Mutating a minibinder against a bacterial Mrr-like domain protein

The target was a bacterial protein annotated as containing a restriction system Mrr-like N-terminal domain. Its site spanned an exposed strand, two helices and neighbouring loops, and the binder had 83 residues. All structures and outcomes here were computed, and none came from measurement.

Target sequence: MSKPDQIEVENVNHPDRRHNVDATKYQAVRKTLLEILPAKSPGLTQKQVQEQIKAKLPDELFPGGAKSGWWAKTVQLDLEAKSIIVRERTTPLRWYRS

Starting binder: HVINYSEAEFDEDPELPDKFEKYKNKTLDYIEKGELKKALKYLKKAIKVQKKLAKYPIMKIQGKDMINDLRAQIIQKAKELAQ

Structure prediction before any mutation:
């Protein structure tokens, strides 16, 4: 059995920090996140992202949707750092694709 | 400066990540409704779960980020309701 591949992610709130995560899970969440987010304002709230991500992620990677909300946040922080998605300062906060 | 993250940490406390998400979502729901006492109640519950998750380095960072976002949203909503 080979080791799972990893990918380095950033966090927009902590630009001096990076960490490695499972590449297969990252790519699945990234693909889904970019599919659900609107291309313009108004964006989706964190709750809407969590719900739609949980509904669409493959059960093989996220059995019963477990931990999918934390994975969604991980990928959101990475994509925000790369300016691929944008945070709207609404109440509640919202995100959309740049 | 790279931190290696182990997903096995989630498996040691399998209920805590989802419990945090539940309390976070309840906090957000009550913020939206303008029921700020209830929002603070669930924020406090989310903080207690996050303290247990803080032994995992990435969850410590991301959990603190999410709690700070929730606190800022409560403050902003309170300002809007006072206007």
């Amino acid at each position: 059995m080979s080791k799972p591949d990893q990918i380095e992610v950033e966090n927009v709130n902590h630009p001096d920090r990076r960490h490695n995560v499972d590449a297969t899970k990252y790519q699945a969440v990234r693909k889904t996140l970019l599919e659900i987010l609107p291309a313009k304002s108004p964006g989706l709230t964190q709750k809407q992202v969590q719900e739609q991500i949980k509904a669409k992620l493959p059960d093989e990677l996220f059995p019963g949707g477990a931990k999918s909300g934390w994975w969604a946040k991980t990928v959101q922080l990475d994509l925000e750092a790369k300016s691929i998605i944008v945070r709207e300062r609404t109440t509640p906060l919202r995100w959309y694709r740049s | 400066h790279v931190i290696n993250y182990s997903e096995a940490e989630f498996d040691e406390d399998p209920e805590l990540p989802d419990k945090f998400e539940k309390y976070k979502n309840k906090t957000l729901d009550y913020i939206e409704k303008g029921e700020l006492k209830k929002a603070l109640k669930y924020l406090k519950k989310a903080i207690k779960v996050q303290k247990k998750l803080a032994k995992y380095p990435i969850m410590k960072i991301q959990g603190k980020d999410m709690i700070n976002d929730l606190r800022a949203q409560i403050i902003q909503k309170a300002k809007e309701l006072a206007q």

The binder's N-terminal strand paired with target R18 and N20, while its first and third helices flanked target W70. Each mutant was built on, and compared with, the best binder so far, called the working design.

1. D18->Y + Q62->S was predicted to weaken binding greatly, and gave no reliable pose. Binder D18 had lacked a steady partner, but Q62 had lain against target W70, T74 and L77 and hydrogen-bonded to T74. Serine may be too short to do this, though the tyrosine could also have contributed.

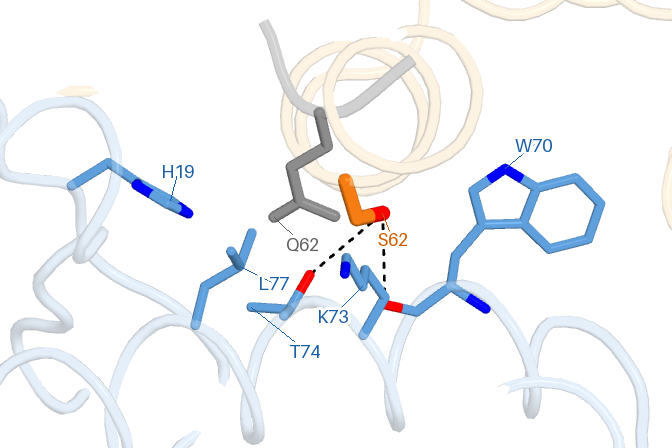
Q62->S near target W70, T74 and L77, with the old side chain gray, the new one orange and target residues blue. Only one of the repeated predictions is pictured each time, with dashes for its possible hydrogen bonds; the description keeps to bonds found in a majority of the models.

2. F20->M + L28->F was inferior by the score. Binder F28 settled against target Q46, which leucine had only grazed, but M20 lost phenylalanine's contact with target W70, as did binder P17. The gain at the rim perhaps could not repay those losses.

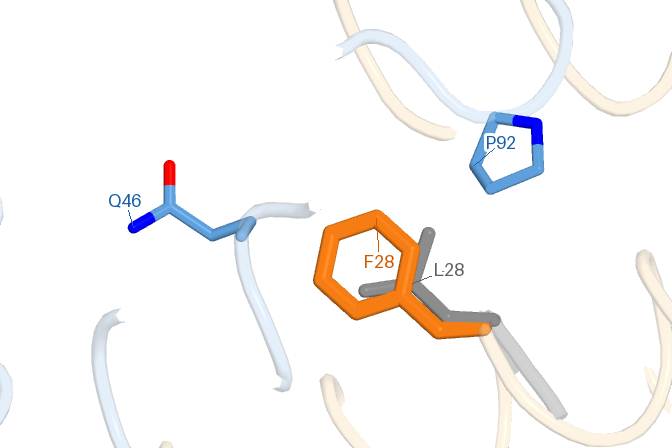
L28->F beside target Q46 and P92.

3. With D65->E, predicted binding weakened and the pose became uncertain. The aspartate had hydrogen-bonded to target N11 and H14 and rested against N13. Glutamate keeps the charge, so its extra length probably fitted this loop poorly.

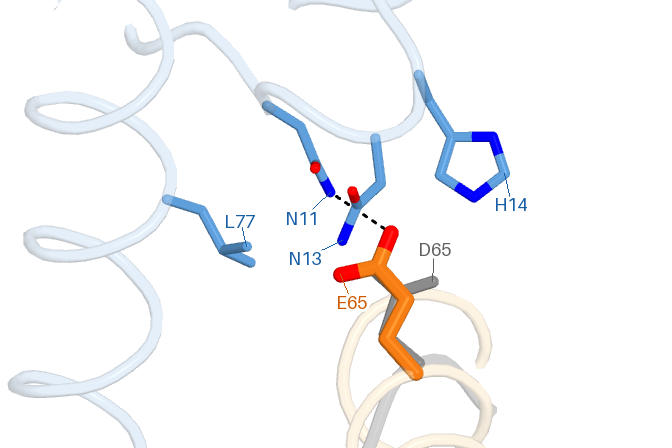
D65->E near target N11, N13 and H14.

4. E7->K + Q73->R scored as far inferior, with no dependable pose. Binder E7 had sat near the like-charged target D22 but formed a salt bridge with target K25, which lysine would repel. Binder Q73 had hydrogen-bonded to the backbone of target L93, so either mutation could have been costly.

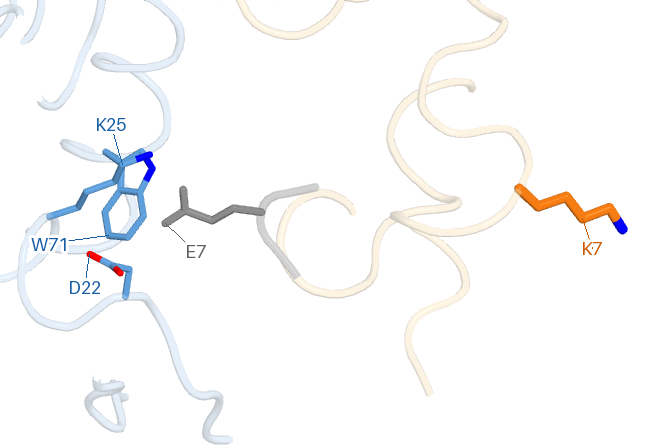
E7->K laid onto the earlier pose, with target D22, K25 and W71.

5. N25->R was predicted to weaken binding and left the placement uncertain. The asparagine had hydrogen-bonded to target Q50. A long, positive arginine may suit that spot poorly, especially with target K47 nearby.

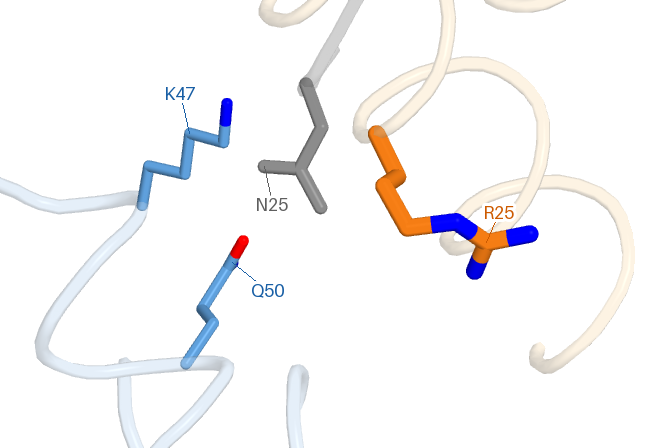
N25->R with target K47 and Q50.

6. D65->N proved far inferior by the score, and no convincing complex emerged. Asparagine is about the size of aspartate but trades a charged hydrogen-bond acceptor for a neutral amide. Together with the glutamate result, this suggested that both charge and length mattered opposite target N11 and H14.

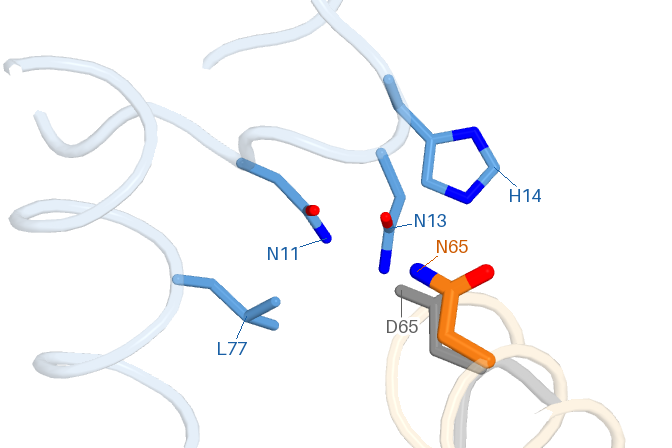
D65->N laid onto the earlier pose, with target N11, N13 and H14.

7. For E21->K + I61->V, the prediction was weaker binding. Binder K21 still touched target Q50, but lost glutamate's hydrogen bonds to target W70 and brought a positive charge near target K54. Binder V61 exchanged target R17 for H14. The charge reversal seemed the likelier cause, but was not tested alone.

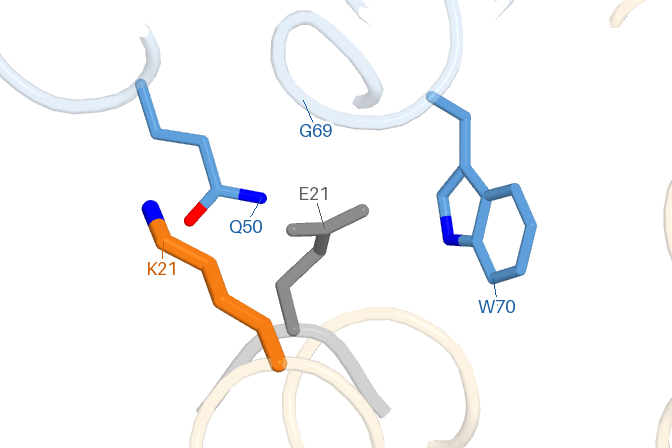
E21->K with target Q50, G69 and W70.

8. H1->Y + N25->D came out inferior by the score. Binder Y1 kept the backbone pairing with target R18, whereas D25 lost the hydrogen bond to target Q50 and hardly reached it. Aspartate lacks asparagine's hydrogen-bond donor, which may explain that loss.

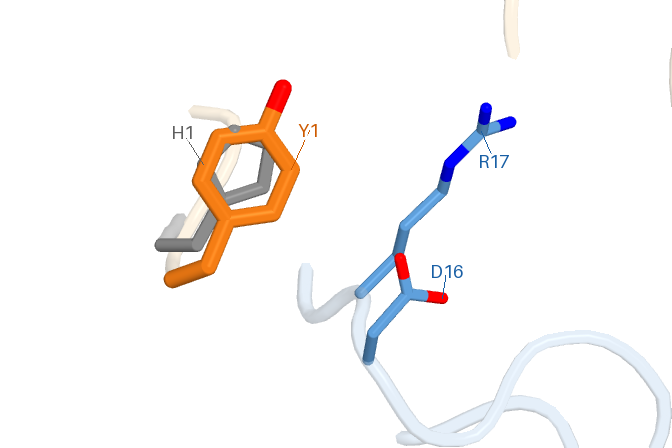
H1->Y beside target D16 and R17.

9. D18->F + M59->F was predicted to weaken binding sharply, leaving no trustworthy pose. Binder D18 had no steady contact to lose, while M59 had leaned on target W70. A rigid ring might fit there less well than flexible methionine, although an aromatic residue at binder position 18 was again a suspect.

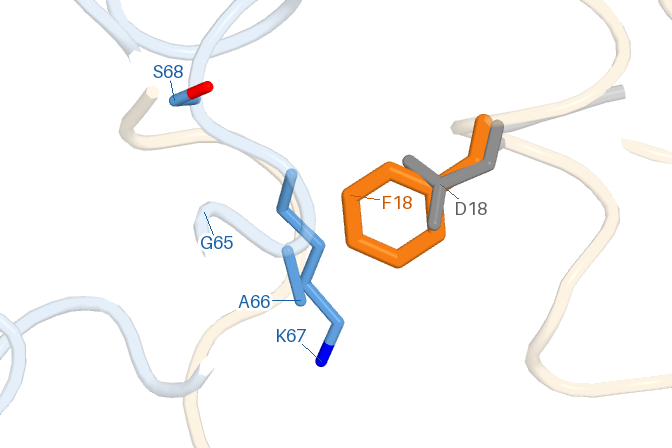
D18->F laid onto the earlier pose, near target A66, K67 and S68.

10. The score rated D11->E + Q62->W inferior, and the pose was unresolved. Binder D11 had formed a salt bridge with target K67, and Q62 had contacted target W70, T74 and L77. Both side chains grew, and their effects could not be separated.

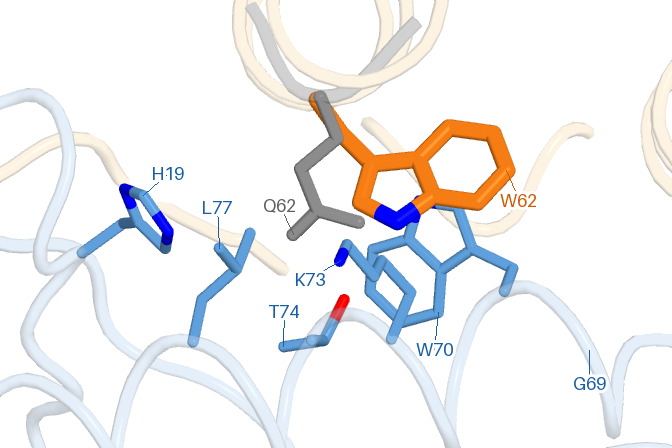
Q62->W among target W70, K73, T74 and L77.

11. V49->I was predicted to strengthen binding, and this mutant became the working design. Neither residue, on the binder's second helix, steadily touched the target. Elsewhere, binder F10 moved onto target W71 and binder D18 hydrogen-bonded to the backbone of target K67, while binder D11 lost its salt bridge. The extra carbon may have adjusted the binder's internal packing, but no direct contact explained the gain.

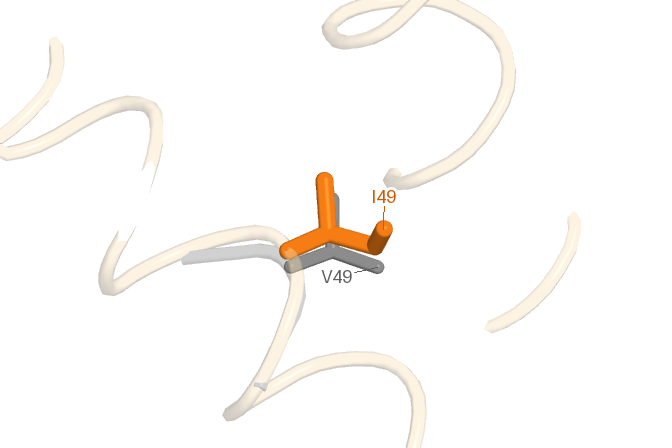
V49->I, with no target residue close enough to be drawn.

12. H1->Q + P17->Y was inferior to the new working design by the score. Binder Q1 paired with the backbone of target R18, and Y17 lay against target W70 and hydrogen-bonded to its backbone. However, proline's contact with target K67 disappeared, and binder F20 left target W70. These exchanges did not clearly account for the result.

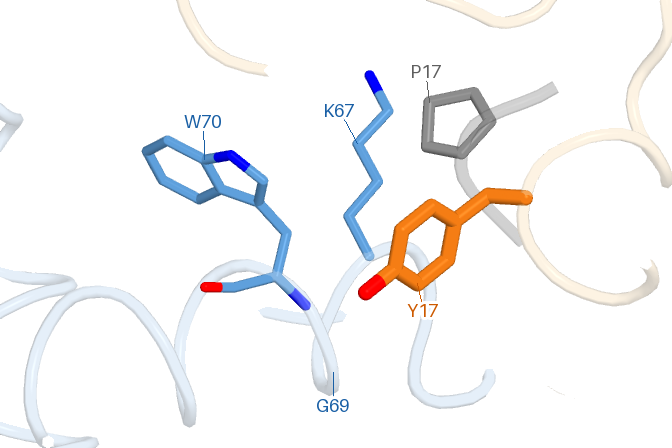
P17->Y with target K67, G69 and W70.

13. F10->L + Q62->W scored as superior, and both mutations were carried forward. Binder L10 contacted target K67 and W70, where phenylalanine had lain against W71. Binder W62 gave up target T74 and L77 to cover G69, W70 and K73, hydrogen-bonding to the G69 backbone, and the strand pairing grew. A broad indole suits such aromatic and aliphatic surfaces, but mutant 10 had carried it too, so any benefit probably depended on the accompanying residues.

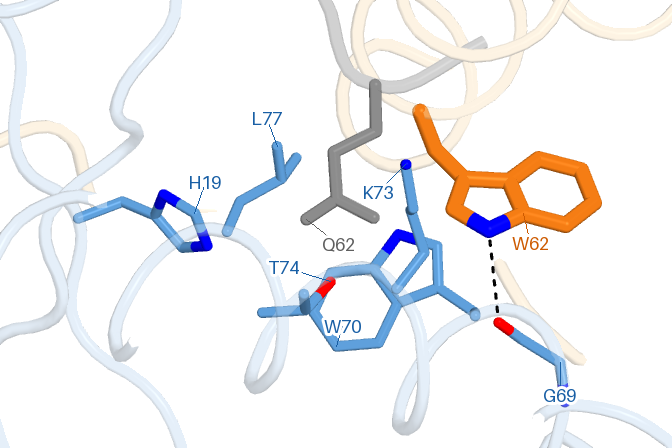
Q62->W with target G69, W70, K73 and T74.

14. Predicted binding weakened greatly with I58->V + M59->D, and no pose was well supported. Both original residues had pressed against target W70. Shortening one and charging the other probably removed hydrophobic cover from that ring.

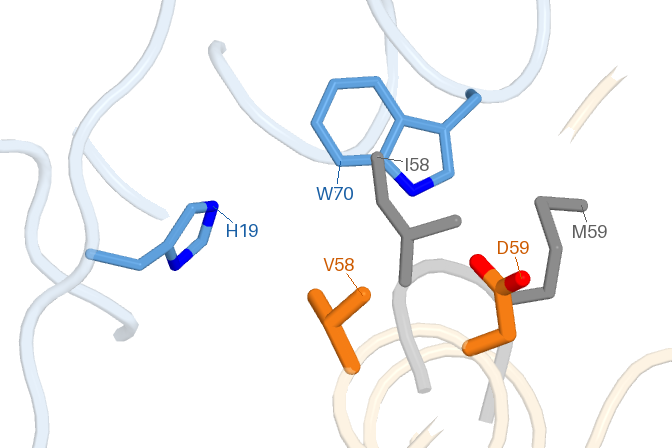
I58->V + M59->D laid onto the earlier pose, with target H19 and W70.

15. P14->M + M66->D was far inferior by the score, with no settled pose. Binder P14 had made no steady contact, while M66 had lain against target K73. Aspartate might seem a natural partner for lysine, but it would sacrifice methionine's nonpolar contact, a plausible though unisolated cause.

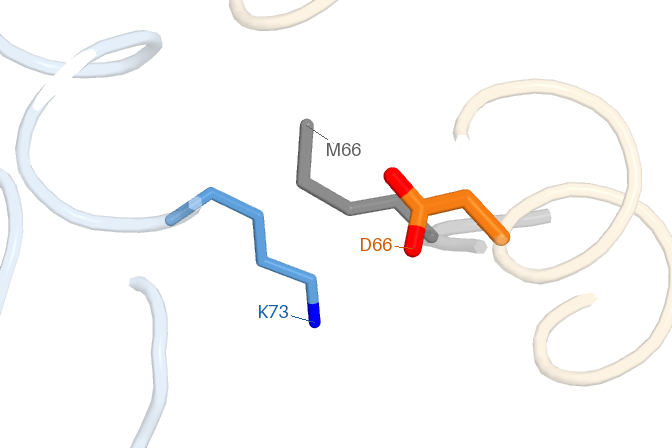
M66->D beside target K73.

16. L10->R + M59->F was predicted to weaken binding severely and could not be placed reliably. Both original residues had touched target W70, and binder L10 had also met target K67, which arginine could repel. Phenylalanine at binder position 59 had now appeared in two poor mutants, though never alone.

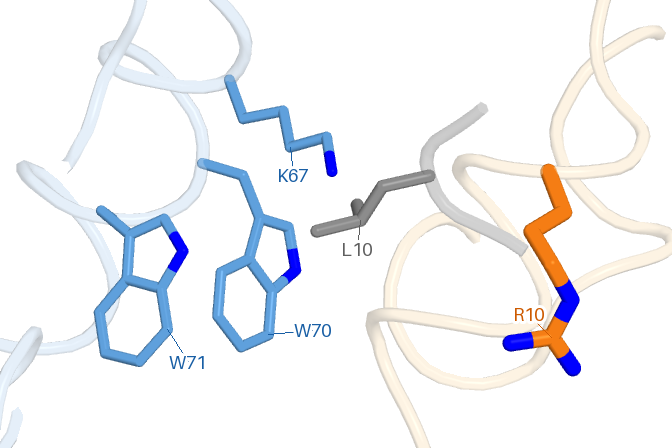
L10->R laid onto the earlier pose, with target K67, W70 and W71.

17. By the score, I3->N + K77->Q was far inferior. Binder I3 had rested on target R17 and paired with the backbone of R18 and N20, whereas N3 only brushed N20, and binder H1 and V2 lost contacts too. Binder Q77 largely let go of target T91. Asparagine favors strands less than isoleucine does, so the pairing may have frayed.

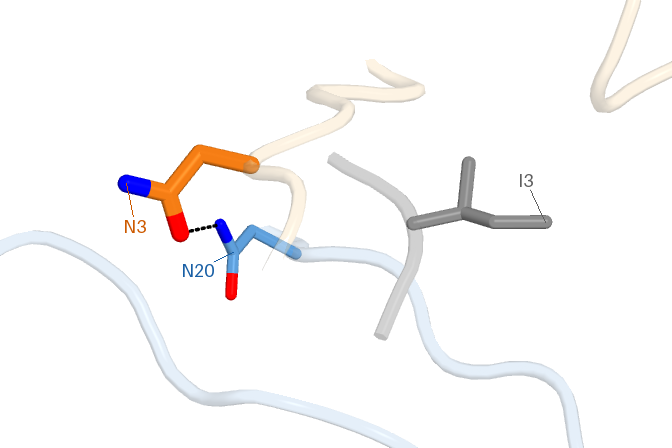
I3->N near target N20, with the old binder laid onto the new pose.

18. P14->M + P17->Y was predicted to strengthen binding, and the pair entered the working design. Neither proline had been making steady contact. In a shifted pose, binder M14 met target K67, W70 and W71, Y17 met target G69, W70 and K73, and binder D18 formed a salt bridge with target K67. Replacing both prolines may have regularized the helix while adding nonpolar surface. Each mutation had appeared in an inferior mutant, so they may need each other or this background.

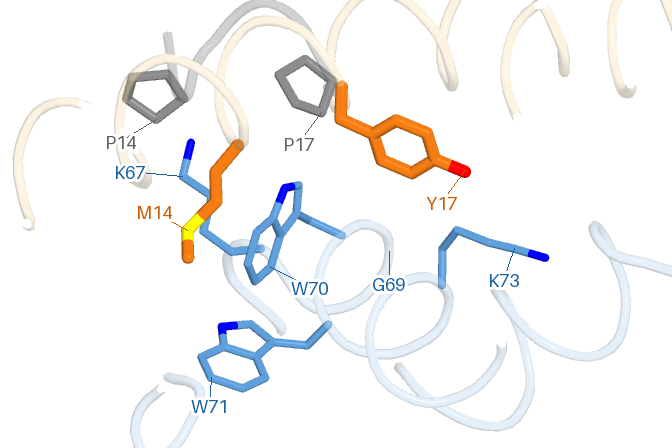
P14->M + P17->Y with target K67, G69, W70, W71 and K73, the old binder laid onto the new pose.

19. Y5->H + Q76->N was far inferior by the score and yielded no credible pose. Binder Y5 had lain against target H19, while Q76 had only skimmed target T91. Losing the larger ring seemed the likelier cause, though the two were not separated.

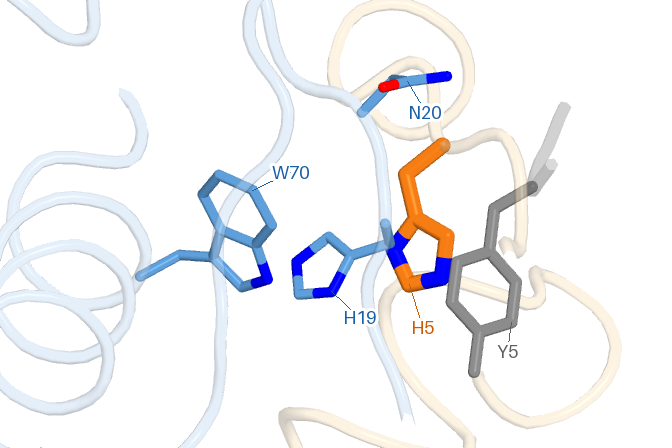
Y5->H with target H19, N20 and W70.

The best design overall was mutant 18, carrying F10->L + P14->M + P17->Y + V49->I + Q62->W. It was far superior to the start by the score, with a confidently predicted interface.

Final binder: HVINYSEAELDEDMELYDKFEKYKNKTLDYIEKGELKKALKYLKKAIKIQKKLAKYPIMKIWGKDMINDLRAQIIQKAKELAQ

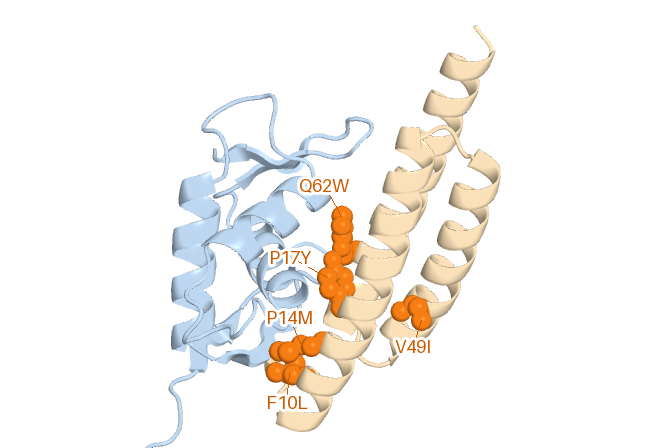
The final complex, with the target pale blue, the binder pale orange and the mutated side chains as orange spheres.

For this target, the predictions favored hydrophobic cover around W70, supplied by binder L10, M14, Y17 and M59. In the final pose, binder W62 had moved to lie against target Q46, K73, L93 and W95. They also favored an N-terminal strand paired with target D16 and R18, with a strand-forming residue such as isoleucine at binder position 3 and tyrosine at position 5 against target H19.

Around this core, the preferred model placed binder acids opposite target bases: D18 with K67, D29 with K47 and D65 with R87. Binder E21, K24 and N25 met target Q50. Single mutations supported aspartate at binder position 65, asparagine over arginine at 25 and isoleucine at 49, all tested before the pose shifted. Less certainly, since the evidence came from paired mutations, the predictions argued against acids replacing binder M59 or M66, positive charges at binder positions 7, 10 and 21, and aromatic rings at 18 and 59.